# Side-chain preferences of a minibinder against a bacterial thioesterase

The target is a thioesterase from a Gammaproteobacteria bacterium: MDIHPISDLNDRDPQRLINFYHSLPCTANSGAKILSISEGLDHIVMKIPFNEQTKNFMGITYGGAMYSATDAVYVTMLWYRLGYDYLVIDKSSTVKYLRPGTEDLTVEFHLPESEINAIKAELKSKKSTSRNYPINIVNGKGKAVCKITKEIVIRNNRRK

The starting binder has 64 residues and three helices: MDNMTDEQLRDAALDKIIVLQYLISKSHDDDDIDAMHDTIHEARELLKAGDNKGALEAALKQLS

The predicted pose of the binder on its target:
């Protein structure tokens, strides 16, 4: 029996999902780059470069570049981790601009197995649950440049 | 899709499933979400059966 090195469907390959996200014009124009992806897609580190494509008219990092670079990361991580039995809805975001971005910025996304288990446990008895995930975009000194809160709703998906 | 290889059809169908999942994440209308999810399920079953062209056609019908 020959087993292909890629899964039969390859429809939740973490690299395919991330490559799709980075192919969107809004993220491609920001120049954002994934620095690392953990094997289980529980930790992602991203760089938002400081260059002519990410600067606004004042010479600091464009706020839209920071938002667009980070927009779908948690919904993608959740969808990968939860699978097709769940619906993952990107409901709202709050964006706070705390410092001017004058250098390359970094941001980390954490989605531990305990969080996935908590979501699944709630959804055994509830139709939906909500989460607010923090995104902390920092400079080289570790100081917050921009903080985003992503409100995401997860629902049980009816299957036939 | 007339000039697509079977591998190209499979990749295109997989990419459209990702598009549908992304659209679900940005939708708040339950009927639209249910329709997109049903299409994803149909396309995935067709892919499992090796019908890559049928899977792509199903996904494109929902996206049109």
């Amino acid at each position: 029996m020959d087993i292909h090195p890629i899964s039969d469907l390859n429809d939740r390959d973490p690299q395919r999902l991330i490559n799709f996200y980075h192919s969107l014009p809004c993220t491609a124009n920001s120049g954002a780059k994934i620095l690392s992806i953990s094997e289980g897609l529980d930790h992602i580190v991203m760089k938002i470069p400081f260059n002519e494509q990410t600067k606004n008219f004042m010479g600091i990092t464009y706020g839209g570049a920071m938002y667009s670079a980070t927009d779908a990361v948690y919904v993608t991580m959740l969808w990968y981790r939860l699978g097709y039995d769940y619906l993952v809805i990107d409901k709202s975001s709050t964006v706070k601009y705390l410092r001017p971005g004058t250098e390359d910025l970094t941001v980390e996304f954490h989605l531990p197995e305990s969080e996935i288990n908590a979501i699944k446990a709630e959804l055994k008895s509830k139709k939906s649950t909500s989460r607010n995930y923090p995104i902390n975009i920092v400079n080289g000194k570790g100081k917050a440049v921009c903080k985003i809160t992503k409100e995401i709703v997860i629902r049980n998906n009816r299957r036939k | 899709m007339d000039n697509m290889t079977d591998e190209q059809l499979r990749d295109a169908a997989l990419d459209k499933i990702i598009v549908l999942q992304y659209l679900i994440s940005k939708s708040h209308d339950d009927d639209d979400i249910d329709a997109m999810h049903d299409t994803i399920h149909e396309a995935r079953e067709l892919l499992k059966a090796g019908d890559n062209k049928g899977a792509l056609e199903a996904a494109l019908k929902q996206l049109s």

The site spans the target's N-terminal loop (L9, D11), its helices (R16, F20, V75, T76, W79), the Y84 loop, the L87–D90 strand and the region around R155. All structures and changes in binding described here are computed, and none is measured. Each design mutates the baseline, the best binder so far, which is initially the starting sequence.

## The first helix and the N-terminal loop

The first design combines R10N, Y22R and L47F. R10 hydrogen-bonds to the backbone of target L9, Y22 grazes target F20, D71 and A72, and L47 brushes target L9. The predicted effect on binding is unfavorable. No reliable pose emerges, so the cause remains open.

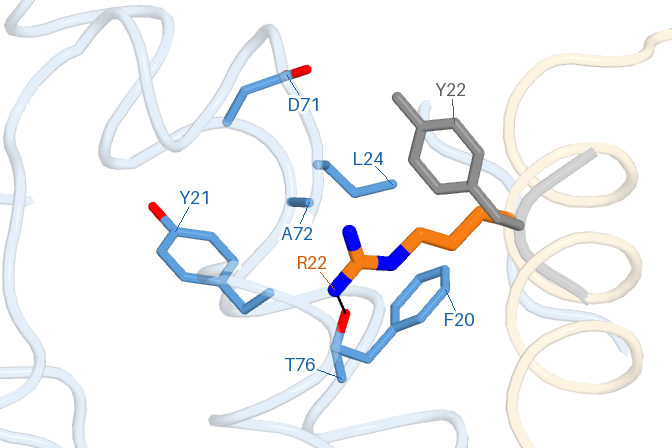
Y22R near target F20, D71 and A72, with the old side chain gray, the new one orange and target residues blue. Here and below, any dashes link polar atoms that lie close in one sampled model; the text counts only contacts that most of the models share.

S25P and R44Q come next, again with L47F. S25 makes a backbone-to-backbone hydrogen bond with target D90, while R44 lies against target L9 and Y84 and pairs with target D11. This binder is predicted to grip far less firmly than the baseline. Its placement is uncertain, but proline lacks an amide hydrogen and strains helices, and glutamine cannot form a salt bridge.

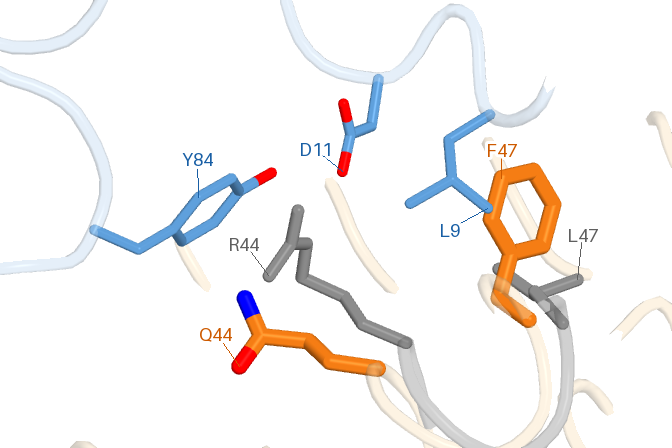
R44Q and L47F, laid onto the earlier design's pose, with target L9, D11 and Y84.

Y22T shortens the side chain near target F20, and S27I replaces a loop serine that skims target I89. With both, the binder is expected to bind less tightly. The pose is again unresolved, though losing the aromatic ring may contribute.

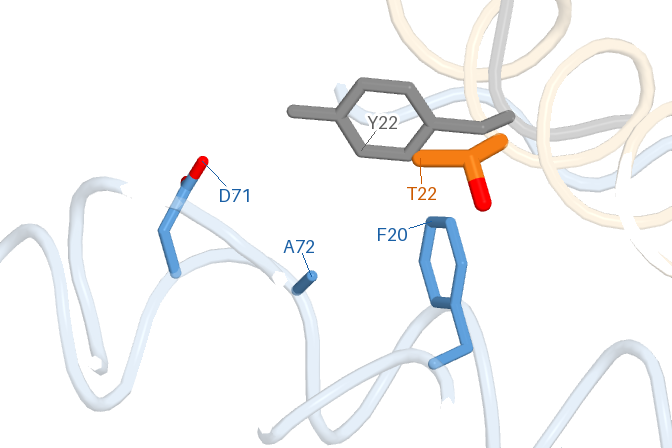
Y22T with target F20, D71 and A72.

V19T adds a hydroxyl where valine rests on target F20, and Y22K accompanies it. Predicted binding strength seems lower than the baseline's. No dependable structure explains this, but both mutations bring polar groups toward a hydrophobic ring.

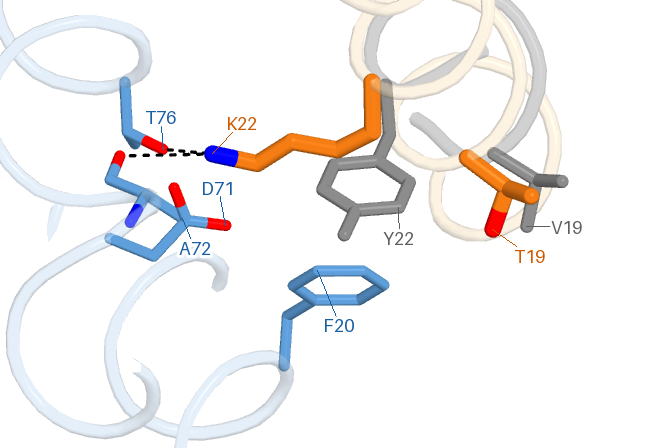
Y22K and V19T with target F20, D71, A72 and T76.

## The W79 surface and the adjoining strand

Q21R alters a residue lying on target W79, and D30T one that forms a salt bridge with target R155. The pair likely makes the binder neither tighter nor looser, and is not kept. R21 reaches past target W79 to Y84 and the G83 backbone, while T30 makes no lasting contact. Gain and loss may cancel.

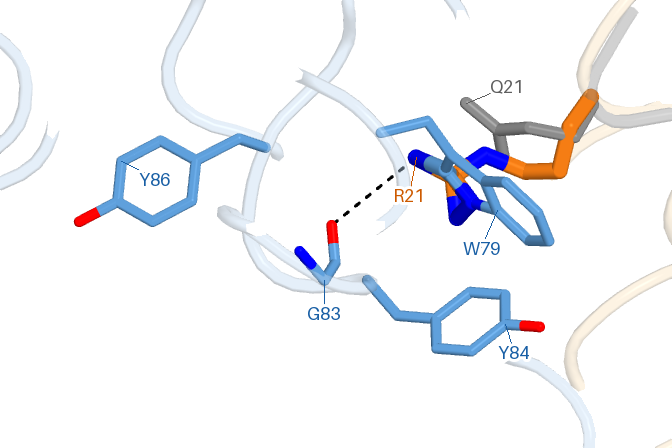
Q21R with target W79, G83 and Y84.

S25F enlarges the serine whose backbone bonds to target D90, and H37S shrinks a histidine that touches and hydrogen-bonds to target N157. The computed verdict is strongly favorable, and both mutations enter the baseline. F25 keeps the backbone bond and nestles among target V75, T76, W79 and V88, whereas S37 only grazes the target. Binder Y22 gains a hydrogen bond to target T76, and binder D34 pairs with target R158. Burying this hydrophobic patch is a plausible explanation, although the mutations are not separated.

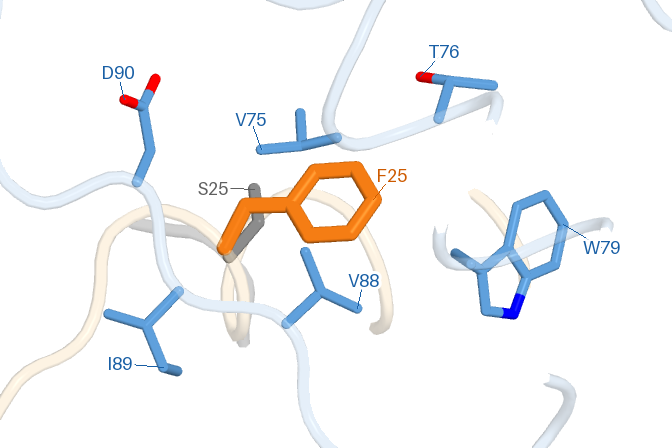
S25F among target V75, T76, W79 and V88.

Y22F is paired with H41Q. Y22 now sits on target F20 and A72 while bonding to T76, and H41 barely reaches target K160. The variant is predicted to grip about as firmly as the baseline, which stands. F22 retains the packing without the hydrogen bond, and Q41 brushes target Y84. The ring at position 22 therefore appears to matter more than its hydroxyl.

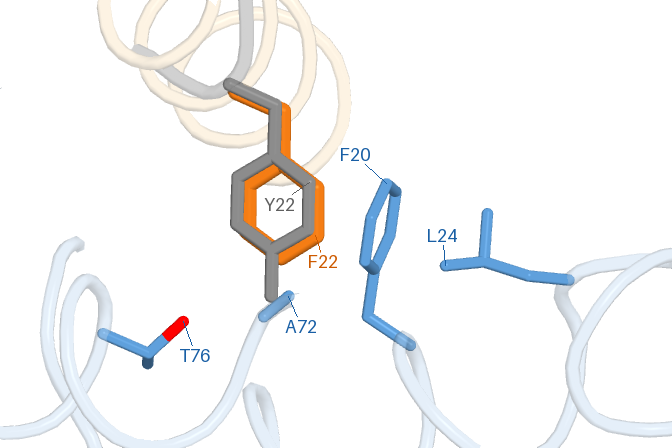
Y22F with target F20, A72 and T76.

The next design carries L14E, K26Y and I33Y. L14 lies against target D11 and R16, K26 forms salt bridges with target D71 and D90, and I33 rests on target L87. Binding is expected to be much weaker. E14 does pair with target R16, and Y33 extends to target I89 and R155, but Y26 loses the salt bridges. That loss, or placing an acid near target D11, may outweigh the additions.

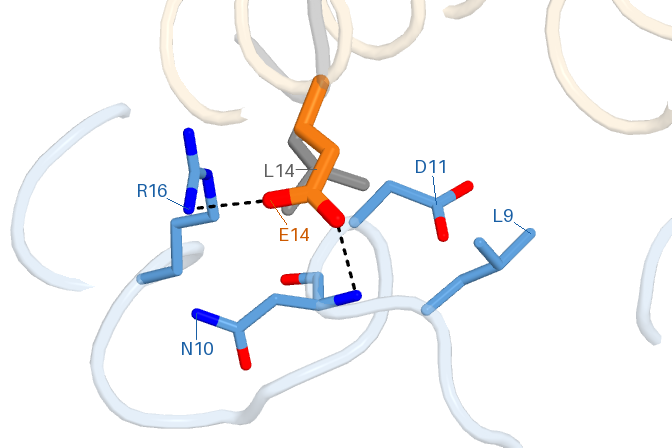
L14E with target N10, D11 and R16.

Y22F returns with F25M, which replaces the ring in the target's V75–W79 patch. Modelled binding strength falls below the baseline's. M25 still touches target V75 and W79 but gives up T76 and V88, and F22 packs only on target F20. Since Y22F was tolerated earlier, poorer filling by methionine is the likelier cause.

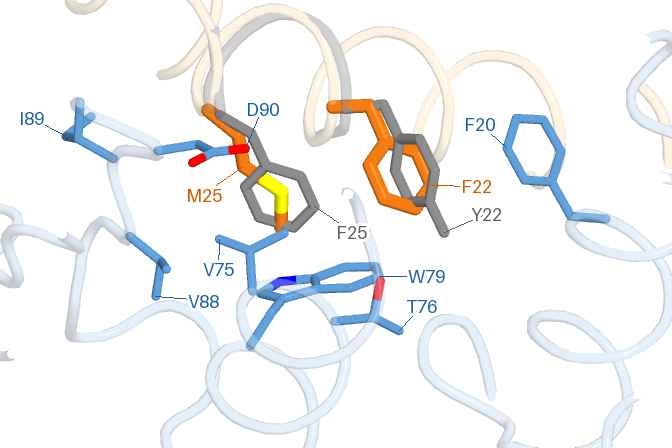
F25M and Y22F with target F20, V75, T76, W79 and V88.

## The margins of the interface

L47I changes a residue packed against target L9, and A59L a third-helix position with no stable target contact. Together they likely make a tighter binder, and both are carried forward. I47 still rests on target L9, and L59 remains off the interface. A close like-charge approach between binder R10 and target R16 disappears, but it also does so in designs that bring no gain, leaving this result largely unexplained.

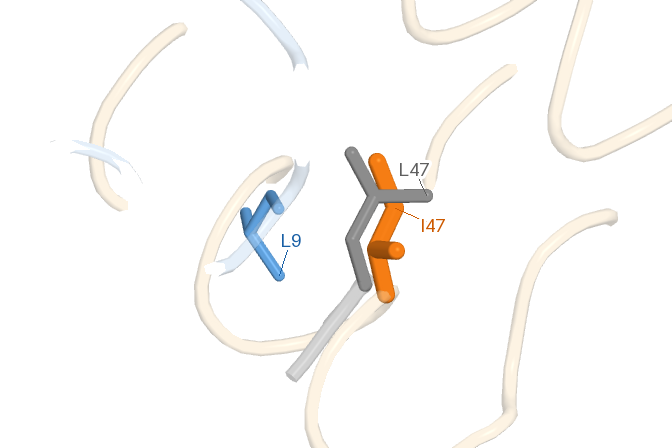
L47I beside target L9.

L23N, H28S and L60E follow. Of the original residues, only H28 steadily touches the target, at K91. The prediction is favorable, and this design becomes the baseline. None of the new side chains holds a target contact, yet binder I18 now meets target W79, I33 reaches target I89, and S37 hydrogen-bonds to target N157. The benefit may come indirectly, from how the helices settle.

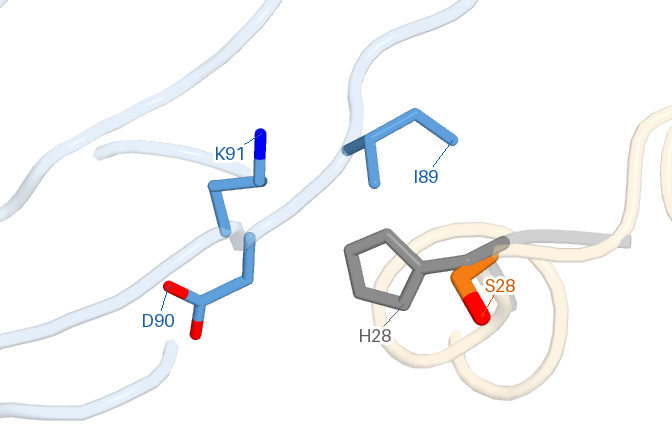
H28S near target I89, D90 and K91.

## The central patch and its charged flanks

D11S, Q21R and F25S are introduced together. Binder D11 pairs with target R16, Q21 packs and hydrogen-bonds with target W79, and F25 covers the hydrophobic patch. The resulting grip is predicted to be far looser. S11 offers target R16 hydrogen bonds in place of a salt bridge, R21 again reaches target G83 and Y84, and S25 keeps only its backbone bond. The uncovered patch is a likely contributor.

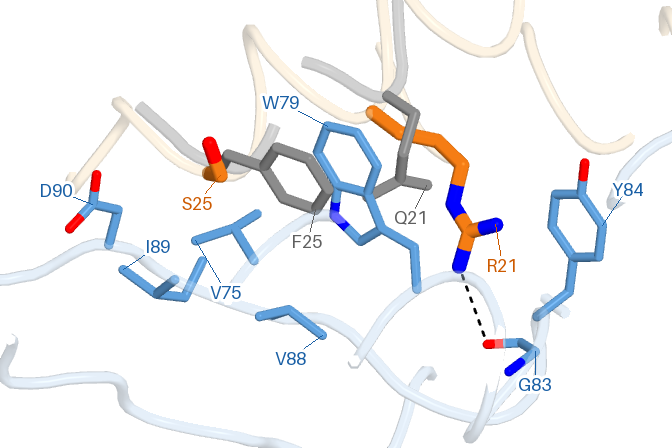
F25S and Q21R with target V75, W79, G83, Y84 and V88.

D11S and F25S are next combined with D30S, at the aspartate paired with target R155. This binder is expected to bind much less tightly. S30 leaves the interface, and the patch is again vacated. The recurrence points to the shared mutations without distinguishing between them.

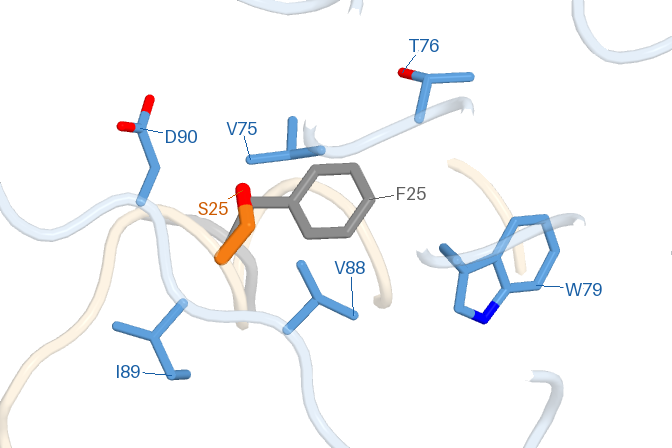
F25S with target V75, T76, W79 and V88.

L14K puts a charge where leucine meets target D11 and R16, and I40A trims the side chain resting on target Y84. Predicted binding strength drops far below the baseline's. The complex cannot be placed with confidence, although both mutations plausibly sacrifice hydrophobic packing.

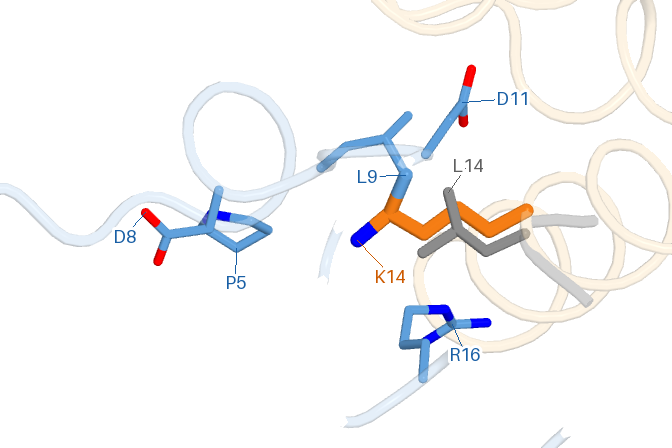
L14K with target L9, D11 and R16.

## The second helix and the residues facing it

I24T changes a residue skimming target L87, V88 and I89, and D30H replaces the partner of target R155. They likely make the binder far looser. H30 only hydrogen-bonds to the arginine, and both T24 and binder I33 lose touch with target L87. Because D30T was tolerated alongside Q21R, disturbed strand packing may matter as much as the missing charge.

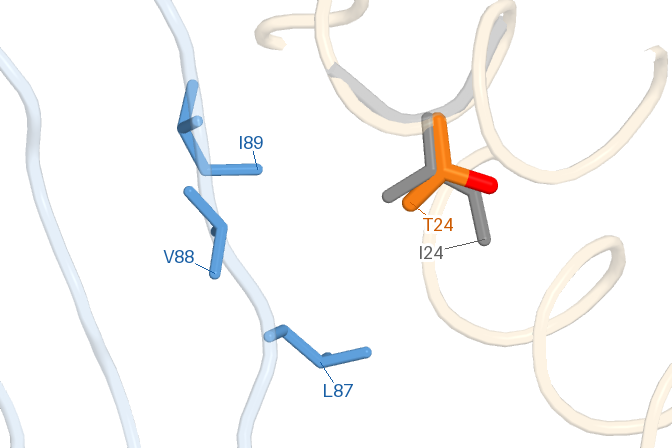
I24T with target L87, V88 and I89.

D30Q neutralizes the same aspartate, while I40F enlarges the residue on target Y84. The computed effect is strongly unfavorable. Q30 hydrogen-bonds to target R155 and F40 adds contact with target W79, but binder Y22 loses target F20 and T76, and I33 loses target I89. The larger ring may shift the binder out of register.

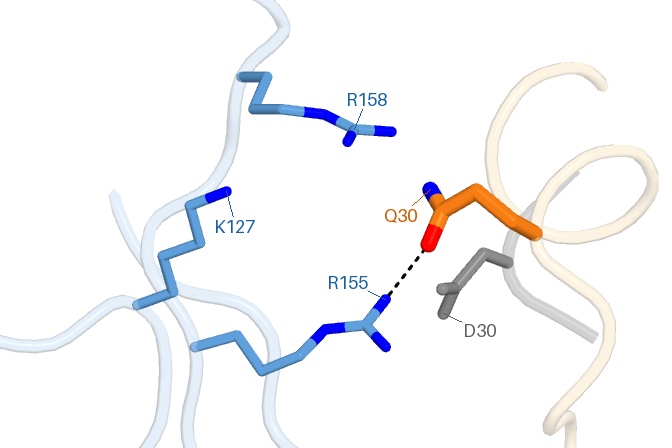
D30Q with target K127, R155 and R158.

I33M, S37D and I47H run along the second helix. I33 covers target L87 and I89, S37 bonds to target N157, and I47 rests on target L9. The variant is predicted to hold the target much less firmly. M33 preserves the packing, D37 adds a salt bridge to target R159, and H47 bonds to the target's L9 backbone. Binder I18 and K48 lose target W79 and L9 respectively, but the contacts hardly account for so large a decline.

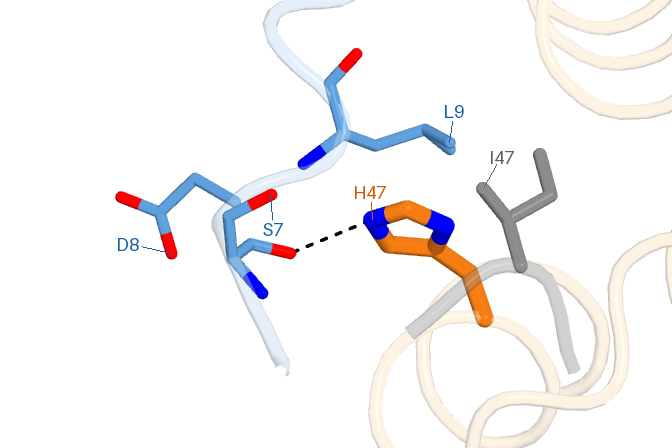
I47H with target S7, D8 and L9.

D15N neutralizes a partner of target R16, F25Q replaces the ring in the patch, and S37Y enlarges the serine at target N157. With these, binding is expected to be far weaker. N15 retains a hydrogen bond, and Y37 spreads over target Y84, L87 and N157. Of the patch, Q25 touches only target V75, so the lost burial and salt bridge probably outweigh the tyrosine's gains.

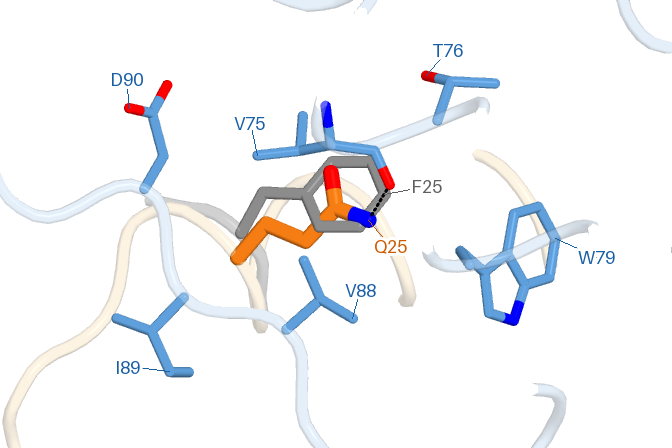
F25Q with target V75, T76, W79 and V88.

## What the target asks of a binder

The best design carries L23N, S25F, H28S, H37S, L47I, A59L and L60E. It has a confidently modelled interface and is predicted to bind far better than the start: MDNMTDEQLRDAALDKIIVLQYNIFKSSDDDDIDAMSDTIHEARELIKAGDNKGALEALEKQLS

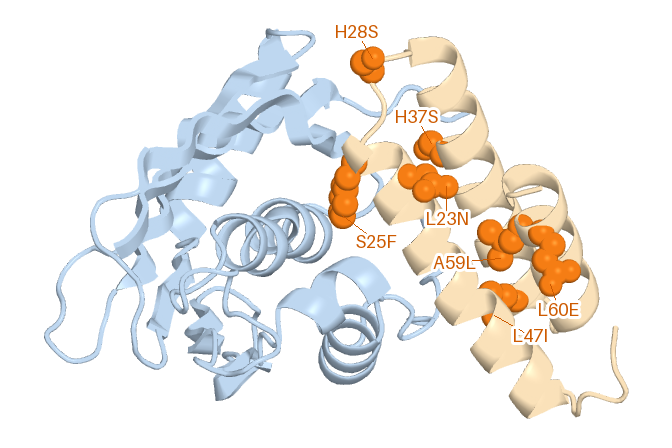
The final complex, with the target pale blue, the binder pale orange and side chains that differ from the start as orange spheres.

The predictions favor a hydrophobic center on the binder: phenylalanine at position 25 against target V75, T76, W79 and V88, with its backbone bonded to D90, and an aromatic ring at 22 beside I18 and V19 over target F20. Aliphatic side chains suit binder positions 14, 24, 33, 40 and 47, and a small serine suits 37. Around them, binder D11 and D15 pair with target R16, binder D30 and D34 with target R155, and binder R44 with target D11.

Because mutations come in groups, each preference is an inference. The predictions argue against smaller or polar residues at 25, non-aromatic ones at 22, charge at 14, resizing the side chain at 40, and giving up salt bridges without compensation. New contacts at the edges seem a poor exchange for packing at the center.